# Nanobody mutations at the surface of UPF0102 protein A3K52_02225

Target, UPF0102 protein A3K52_02225 from Candidatus Roizmanbacteria (possibly a single domain): MMPSSTQVGKLGEKIATDFLTTKGFMIKERNFRTKSGEIDIIAQKDRTIFFIEVKTRVGIKKGKPYESVTPRKLSHLKHTSELYVLQNNLKTYKLSLNVISIILSKDQKVQKLDYFDDVML

Starting nanobody: QVQLVESGGGSVQAGGSLRLSCAASGSIFDSFQFGWYRQAPGKQRELVAAITNEETTLYADFVKGRFTISRDNAKNTVYLQMNSLKPEDTAVYYCKAQYLRIIMILGHDAYWGQGTQVTVSS

Modelled complex:
């Protein structure tokens, strides 16, 4: 029995936050939502704020692994990150827009975790 | 330090193909994430494709299926195969290299090439 896409997404975000915490990141926010969009995870390490989109899939992909993002999603992520910076008075911090890609087995174990650092600029 | 030199740009008619190359020198190629970005006149630079050191790829949706990013660690080179080119693909294309900061928190900026012009005529 396959879990729903919502259950898969929540598990992926949990795995991503645990991964980030083991790497010494402080989780600042999850599911930060504005009218312009949503950011799955906001984390900090040193003087850098990391805005993270988590993409989670179940099963083995055929061929070489790949992810895709839309220009609209990246634009919304950027705009939403700028709102977060203003609301939290973080103008002096470096910002990074990132993607974490997670592939789960059918029994919900991590088969692959990849991190795309600073994909916006 | 790392230096990146793009090549392979030029003029082509719509529907044509180009293969861009980014040769990296002076550092450990195998540890970098690479990306191709493009900037049309008057527009912001935007992601086209990225590839991790483990060869996982990420594509902007508008180029998925037409462009392929790859890397050849033996030649210290990253490629962008561009097929089915459209006039809206006209831009300067930039190669970007960076350490994975989530694994190696080094605090330094990414390295950029000088860019290569791609012009697609109708």
């Amino acid at each position: 029995m396959m879990p729903s896409s919502t259950q898969v997404g929540k598990l992926g975000e949990k795995i991503a936050t645990d991964f980030l915490t083991t790497k010494g990141f402080m989780i600042k926010e999850r599911n930060f939502r504005t009218k312009s969009g949503e950011i799955d995870i906001i984390a900090q390490k040193d003087r850098t704020i990391f805005f993270i989109e988590v993409k989670t899939r179940v099963g083995i992909k055929k061929g070489k692994p790949y992810e895709s993002v839309t220009p609209r999603k990246l634009s919304h992520l950027k705009h939403t990150s700028e709102l977060y910076v203003l609301q939290n008075n973080l103008k002096t911090y470096k910002l990074s827009l990132n993607v974490i890609s997670i592939i789960l087995s059918k029994d919900q174990k991590v088969q692959k975790l990849d991190y795309f650092d600073d994909v916006m600029l | 330090q790392v230096q990146l030199v793009e090549s392979g740009g030029g003029s082509v008619q719509a529907g044509g193909s180009l293969r861009l190359s980014c040769a990296a020198s002076g550092s450990i190629f195998d540890s970098f994430q690479f990306g191709w970005y493009r900037q049309a006149p008057g527009k912001q630079r935007e992601l086209v494709a990225a590839i991790t050191n483990e060869e996982t790829t990420l594509y902007a949706d508008f180029v998925k299926g037409r462009f392929t990013i790859s890397r050849d660690n033996a030649k210290n080179t990253v490629y962008l195969q561009m097929n089915s080119l459209k006039p809206e693909d006209t831009a300067v294309y930039y190669c970007k290299a960076q350490y994975l900061r989530i694994i190696m928190i080094l605090g330094h900026d990414a390295y950029w090439g000088q860019g290569t012009q791609v012009t697609v005529s109708s």

The site centers on the target strand and loop running from Lys112 to Leu121, which mix acidic residues (Asp114, Asp117, Asp118) with aromatic ones (Tyr115, Phe116). The binder also meets the target's Tyr66–Pro71 stretch and a hydrophobic patch around Phe19 and Phe25.

All structures and outcomes here are computed, and none has experimental support. Numbering is sequential along each chain, without an antibody scheme. Mutations are always in the binder, and each variant is compared with the working design, the best one up to that point.

## Variant 1

Mutating threonine 56 to tyrosine in CDR2 and lysine 96 to methionine in CDR3 is predicted to be deleterious. The variant has no reliable docked arrangement and is dropped. Thr56 normally hydrogen-bonds to target Asp114, while Lys96 forms a salt bridge with target Asp118. Tyrosine may be too bulky and methionine cannot pair with a charge, but their effects cannot be separated.

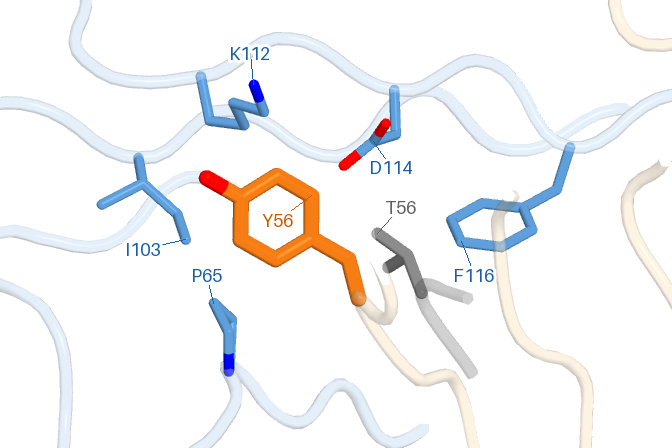
Threonine 56 to tyrosine near target Lys112, Asp114 and Phe116, with the old side chain gray, the new one orange and target residues blue. Each close-up shows one of several predicted models, with close polar atoms joined by dashes; the text follows the consensus of the predictions, so the two can differ.

## Variant 2

With alanine 50 to serine in CDR2 and arginine 101 to glutamine in CDR3, the design scores below the working design and is set aside. Its placement on the target is uncertain. Ala50 only grazes target Phe116, whereas Arg101 forms salt bridges with target Asp117 and Asp118 that glutamine cannot supply. Either mutation could be responsible.

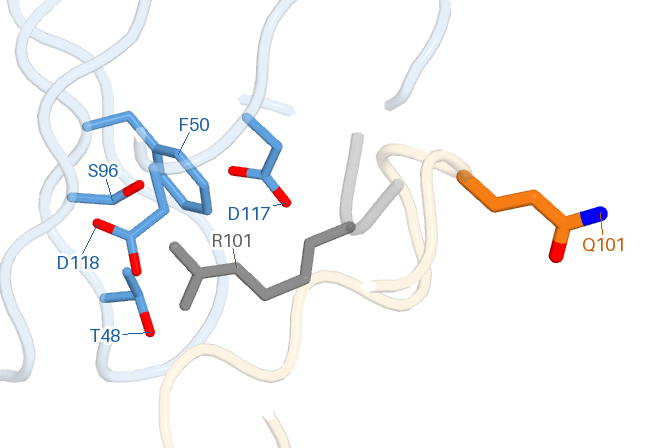
Arginine 101 to glutamine, overlaid on the earlier design's pose near target Phe50, Ser96, Asp117 and Asp118.

## Variant 3

Threonine 56 to glycine, together with isoleucine 105 to alanine in CDR3, improves the modelled interface greatly. Glycine gives up the hydrogen bond to target Asp114, and Ala105 lightly brushes target Lys45 and Asp46, where isoleucine has no stable contact. Nearby, binder Leu58 shifts its packing from target Val119 to Val99. Smaller side chains may let the loops settle better, although the contacts hardly explain so large a gain. Both mutations are carried forward.

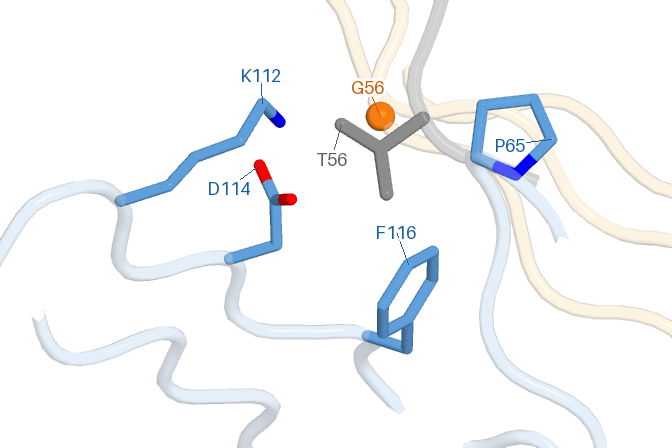
Threonine 56 to glycine beside target Lys112, Asp114 and Phe116.

## Variant 4

Changing threonine 52 to asparagine in CDR2 is expected to enhance affinity. Threonine only packs against target Phe116. Asparagine keeps that contact and adds hydrogen bonds to target Asp114 and the backbone of Tyr115, so its amide appears well matched to this strand. Asn52 joins the working design.

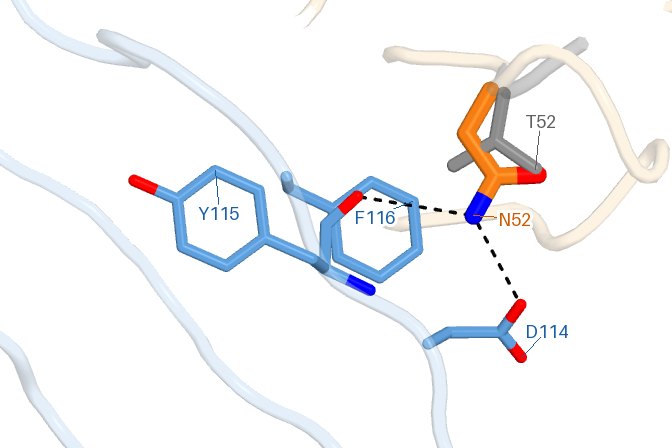
Threonine 52 to asparagine with target Asp114, Tyr115 and Phe116.

## Variant 5

The combination of tyrosine 59 to glycine in CDR2 and isoleucine 102 to valine in CDR3 is predicted to be neutral. Gly59 loses packing against target Tyr66 but retains the backbone hydrogen bonds to Glu67 and Val69, which need no side chain. Val102 no longer reaches target Lys23, yet still covers Phe19, Phe25 and Tyr115. The working design stays as it is.

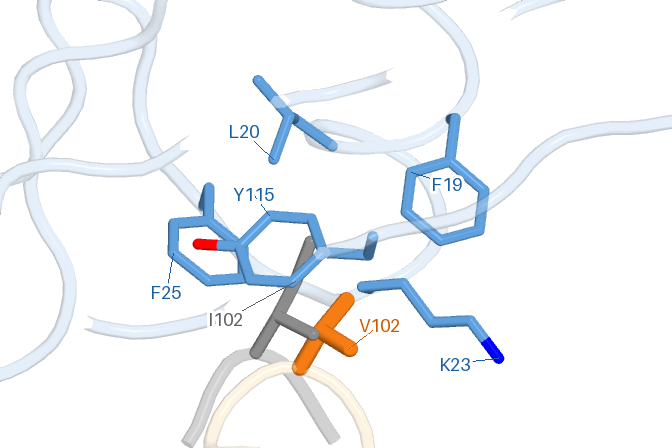
Isoleucine 102 to valine among target Phe19, Lys23, Phe25 and Tyr115.

## Variant 6

When arginine 101 to serine is paired with leucine 106 to aspartate, both in CDR3, the modelled interface improves. Serine surrenders the salt bridges to target Asp117 and Asp118, but it hydrogen-bonds to Asp117, stays against Phe50 and gains a backbone hydrogen bond to Lys45. Binder His108 adds a backbone hydrogen bond to target Lys94. Asp106 replaces a leucine with no lasting contact and lies near the like charge of target Asp46. The loop may seat better overall, though neither mutation can be credited alone. Both are retained.

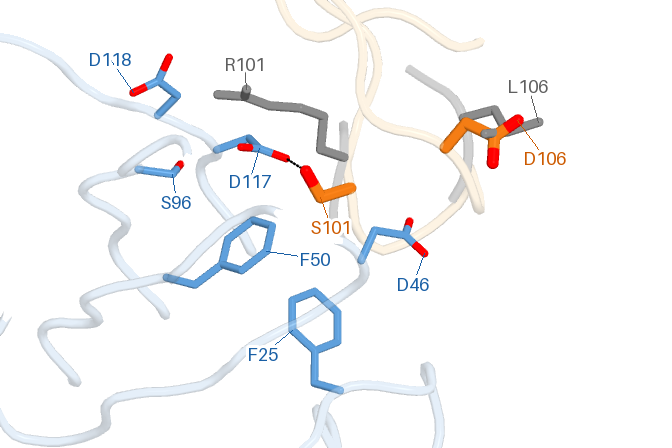
Arginine 101 to serine and leucine 106 to aspartate near target Asp46, Phe50, Asp117 and Asp118.

## Variant 7

Alanine 50 to leucine and leucine 58 to valine, both in CDR2, are together expected to reduce affinity. Leu50 gains packing on target Phe116 and Val119, but the shorter Val58 loses target Ser68 and Val99. Binder Phe62 also leaves target Pro71. The added bulk at position 50 apparently does not compensate, or itself disturbs the fit, and the pair is discarded.

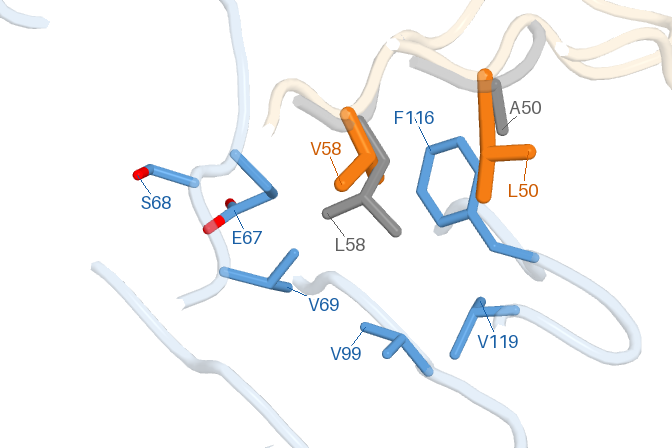
Alanine 50 to leucine and leucine 58 to valine near target Ser68, Val99, Phe116 and Val119.

## Variant 8

Mutating histidine 108 to arginine in CDR3 leaves the modelled interface about as good as before. The backbone hydrogen bond to target Lys94 fades to a glancing contact, while binder Asp106 no longer sits close to target Asp46. These changes may offset each other. His108 is kept.

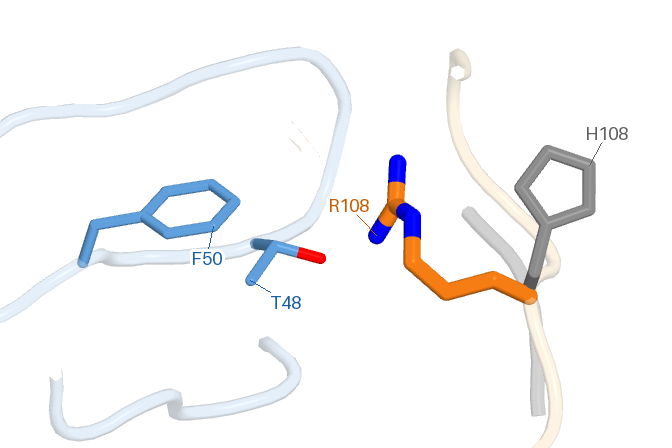
Histidine 108 to arginine near target Thr48 and Phe50.

## Variant 9

A variant carrying threonine 57 to glutamate in CDR2 scores level with the working design and is not adopted. Threonine makes only marginal contact here. Glu57 forms a backbone-to-backbone hydrogen bond with target Glu67, but its carboxylate finds no target partner, suggesting that this side chain contributes little.

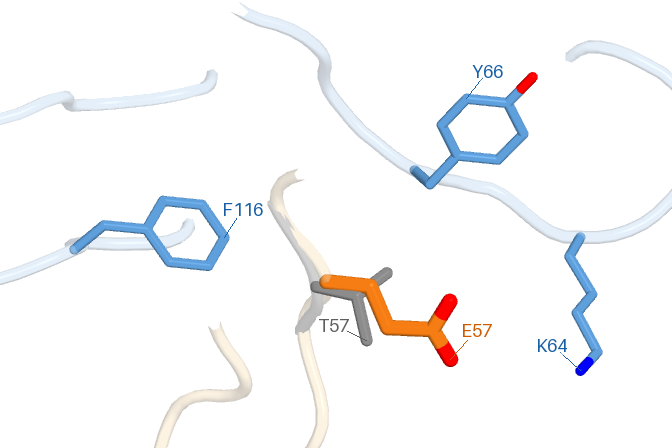
Threonine 57 to glutamate near target Lys64, Tyr66 and Phe116.

## Variant 10

Serine 101 to aspartate is predicted to be deleterious. Aspartate gains a hydrogen bond to target Ser96 but loses those to Lys45 and Asp117, and it places a negative charge next to Asp117. Repulsion is a plausible cause, so far as the contacts show. Ser101 remains.

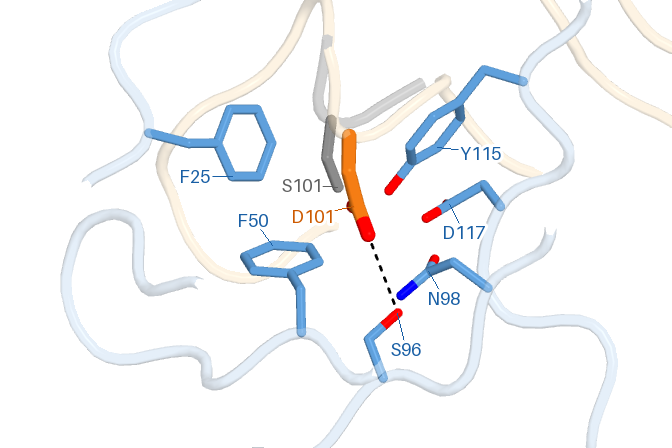
Serine 101 to aspartate with target Phe50, Ser96 and Asp117.

## Variant 11

Combining alanine 50 to serine with asparagine 52 to lysine is expected to give a much weaker binder. No dependable pose emerges, and the variant is dropped. Although lysine complements target Asp114 in charge, its long chain may be unable to reproduce the hydrogen bonds of asparagine. Ser50 may also contribute.

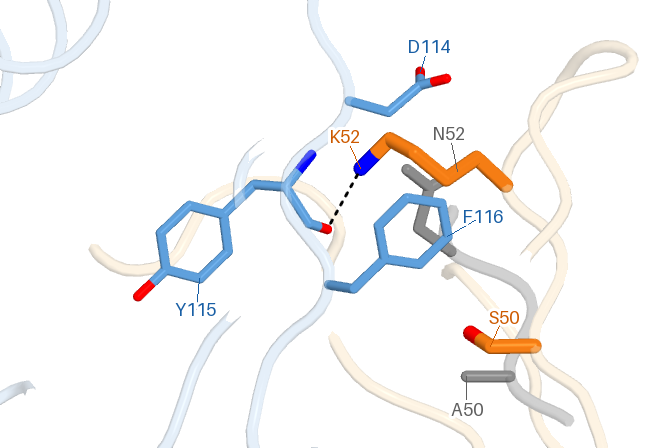
Alanine 50 to serine and asparagine 52 to lysine near target Asp114, Tyr115 and Phe116.

## Variant 12

With asparagine 52 to phenylalanine alone, the modelled interface deteriorates sharply. The binder cannot be placed with confidence. A phenyl ring offers no hydrogen bond to target Asp114 or Tyr115 and probably crowds the strand, despite the aromatic Phe116 nearby. Asn52 stays.

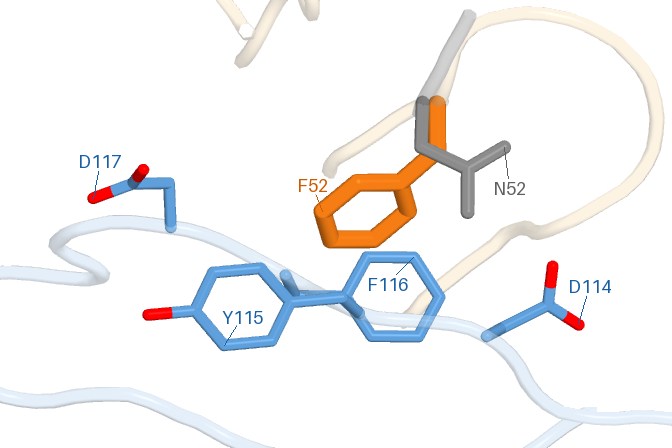
Asparagine 52 to phenylalanine, superimposed on the earlier design's pose beside target Asp114, Tyr115 and Phe116.

## Variant 13

The CDR3 pair tyrosine 99 to leucine and serine 101 to threonine scores below the working design. Position 99 only skims target Asp117 in either form. Thr101 retains hydrogen bonding to Asp117 but loses the backbone bond to target Lys45, and binder His108 loses its bond to target Lys94. The extra methyl group may displace the loop, although Leu99 could share the cost. Neither is kept.

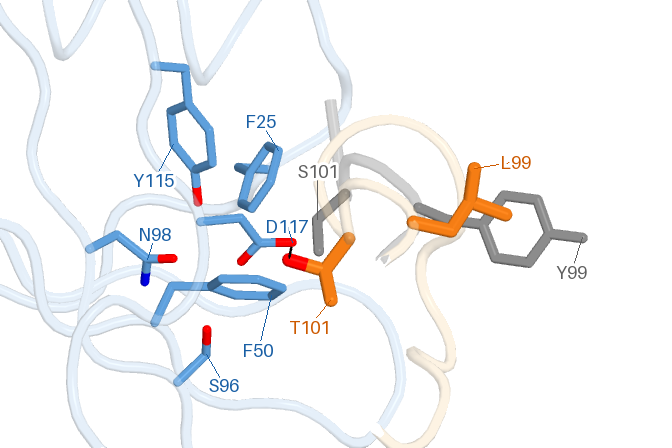
Tyrosine 99 to leucine and serine 101 to threonine near target Phe50, Ser96 and Asp117.

## Variant 14

Mutating glutamine 33 to phenylalanine in CDR1 is expected to reduce affinity severely. The ring still packs against target Phe116 and Asp117, but cannot make glutamine's hydrogen bond to the Asp117 backbone. Binder Ser101 also loses its bond to target Lys45. Packing alone seems insufficient here, and Gln33 is retained.

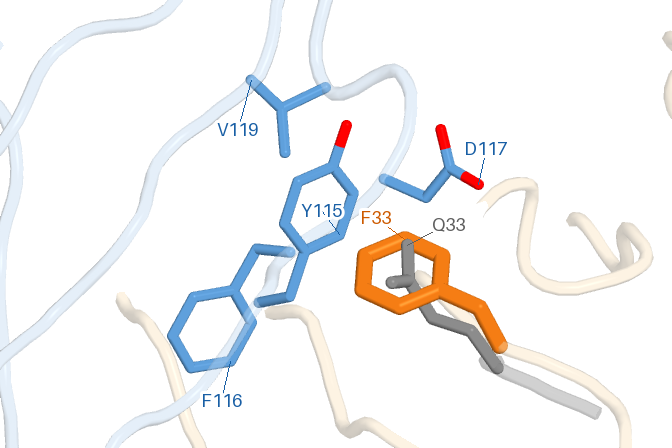
Glutamine 33 to phenylalanine against target Phe116 and Asp117.

## Variant 15

Asparagine 52 to tyrosine with serine 101 to threonine is predicted to be strongly deleterious. The pose is unresolved and the variant is rejected. The result resembles that of Phe52, suggesting that a hydroxyl does not make a ring acceptable beside target Asp114 and Tyr115, though Thr101 may add to the loss.

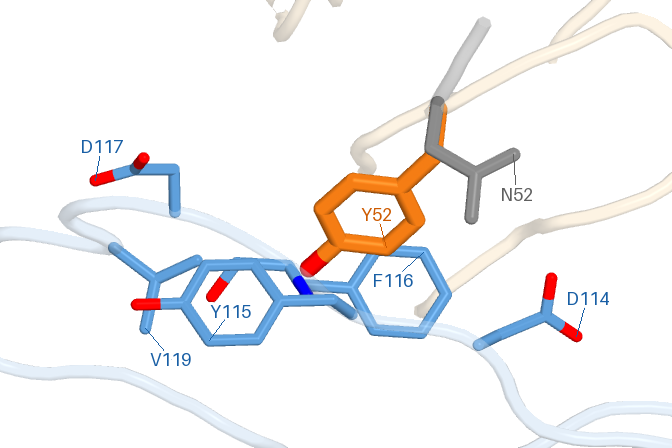
Asparagine 52 to tyrosine, laid over the earlier design's pose near target Asp114, Tyr115 and Phe116.

## Variant 16

Isoleucine 102 to phenylalanine and alanine 105 to asparagine are jointly predicted to be neutral. Phe102 covers the same target residues as isoleucine (Phe19, Lys23, Phe25 and Tyr115), and Asn105 remains peripheral. At target Lys94, a salt bridge from binder Asp109 replaces the His108 backbone bond. The hydrophobic patch appears tolerant of size, and the working design is unchanged.

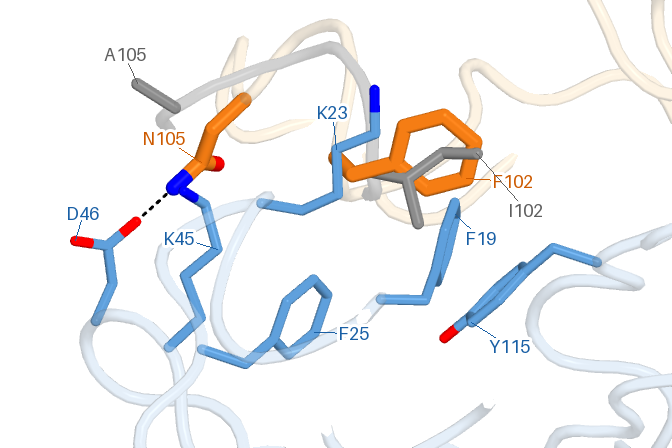
Isoleucine 102 to phenylalanine and alanine 105 to asparagine near target Phe19, Phe25, Asp46 and Tyr115.

## Variant 17

With glycine 56 to lysine and isoleucine 102 to tyrosine, the design scores far below the working design. Tyr102 preserves the contacts of isoleucine. Lys56 packs against the target strand but brings its positive charge close to Lys112, and binder Asn52 loses its hydrogen bond to target Asp114. This points toward Lys56, without isolating it. Both mutations are discarded.

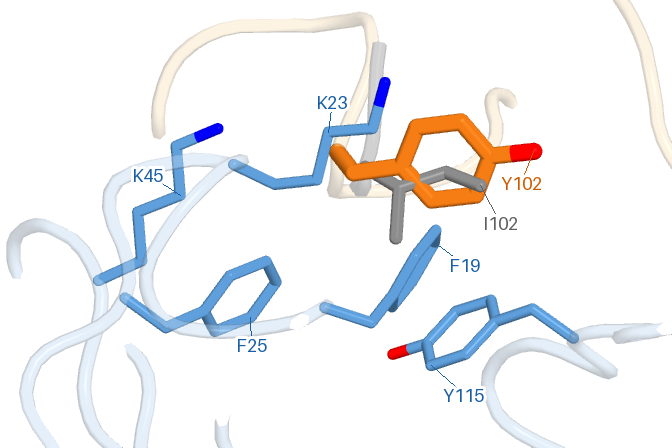
Isoleucine 102 to tyrosine among target Phe19, Lys23, Phe25 and Tyr115.

## Final design and target preferences

The best design is variant 6, which carries Asn52, Gly56, Ser101, Ala105 and Asp106. It scores far above the starting nanobody, and its interface is predicted with confidence.

Final sequence: QVQLVESGGGSVQAGGSLRLSCAASGSIFDSFQFGWYRQAPGKQRELVAAINNEEGTLYADFVKGRFTISRDNAKNTVYLQMNSLKPEDTAVYYCKAQYLSIIMADGHDAYWGQGTQVTVSS

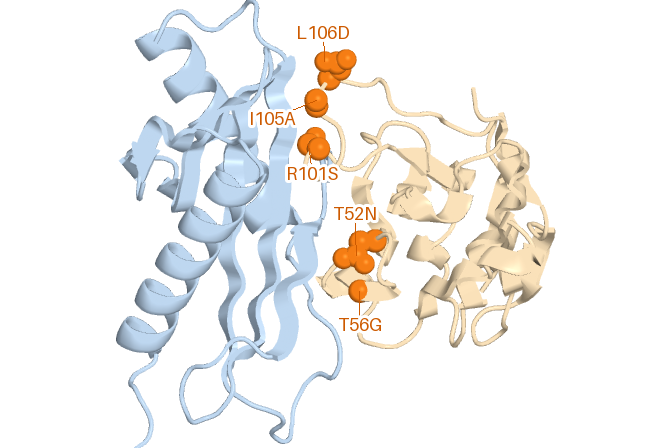
The final complex, with the target pale blue, the binder pale orange and side chains that differ from the start shown as orange spheres.

The predictions favor compact, neutral hydrogen-bonding side chains along target Asp114–Asp117, namely binder Gln33, Asn52 and Ser101. Binder Lys96 pairs with target Asp118, though its contribution is never isolated. Hydrophobic contact comes from binder Leu58, which reaches target Val99 and Phe116, and from position 102, where valine, isoleucine and phenylalanine all appear to suit the target's Phe19 and Phe25 patch. Binder positions 59 and 61 hold the target's Glu67–Val69 stretch through backbone bonds. Small residues are favored at binder positions 50 and 56, on evidence from paired mutations only.

The models argue against aromatic rings at binder positions 33 and 52 and against aspartate at 101. Less certainly, they disfavor lysine at 52 or 56, threonine at 101 and a shorter side chain at 58.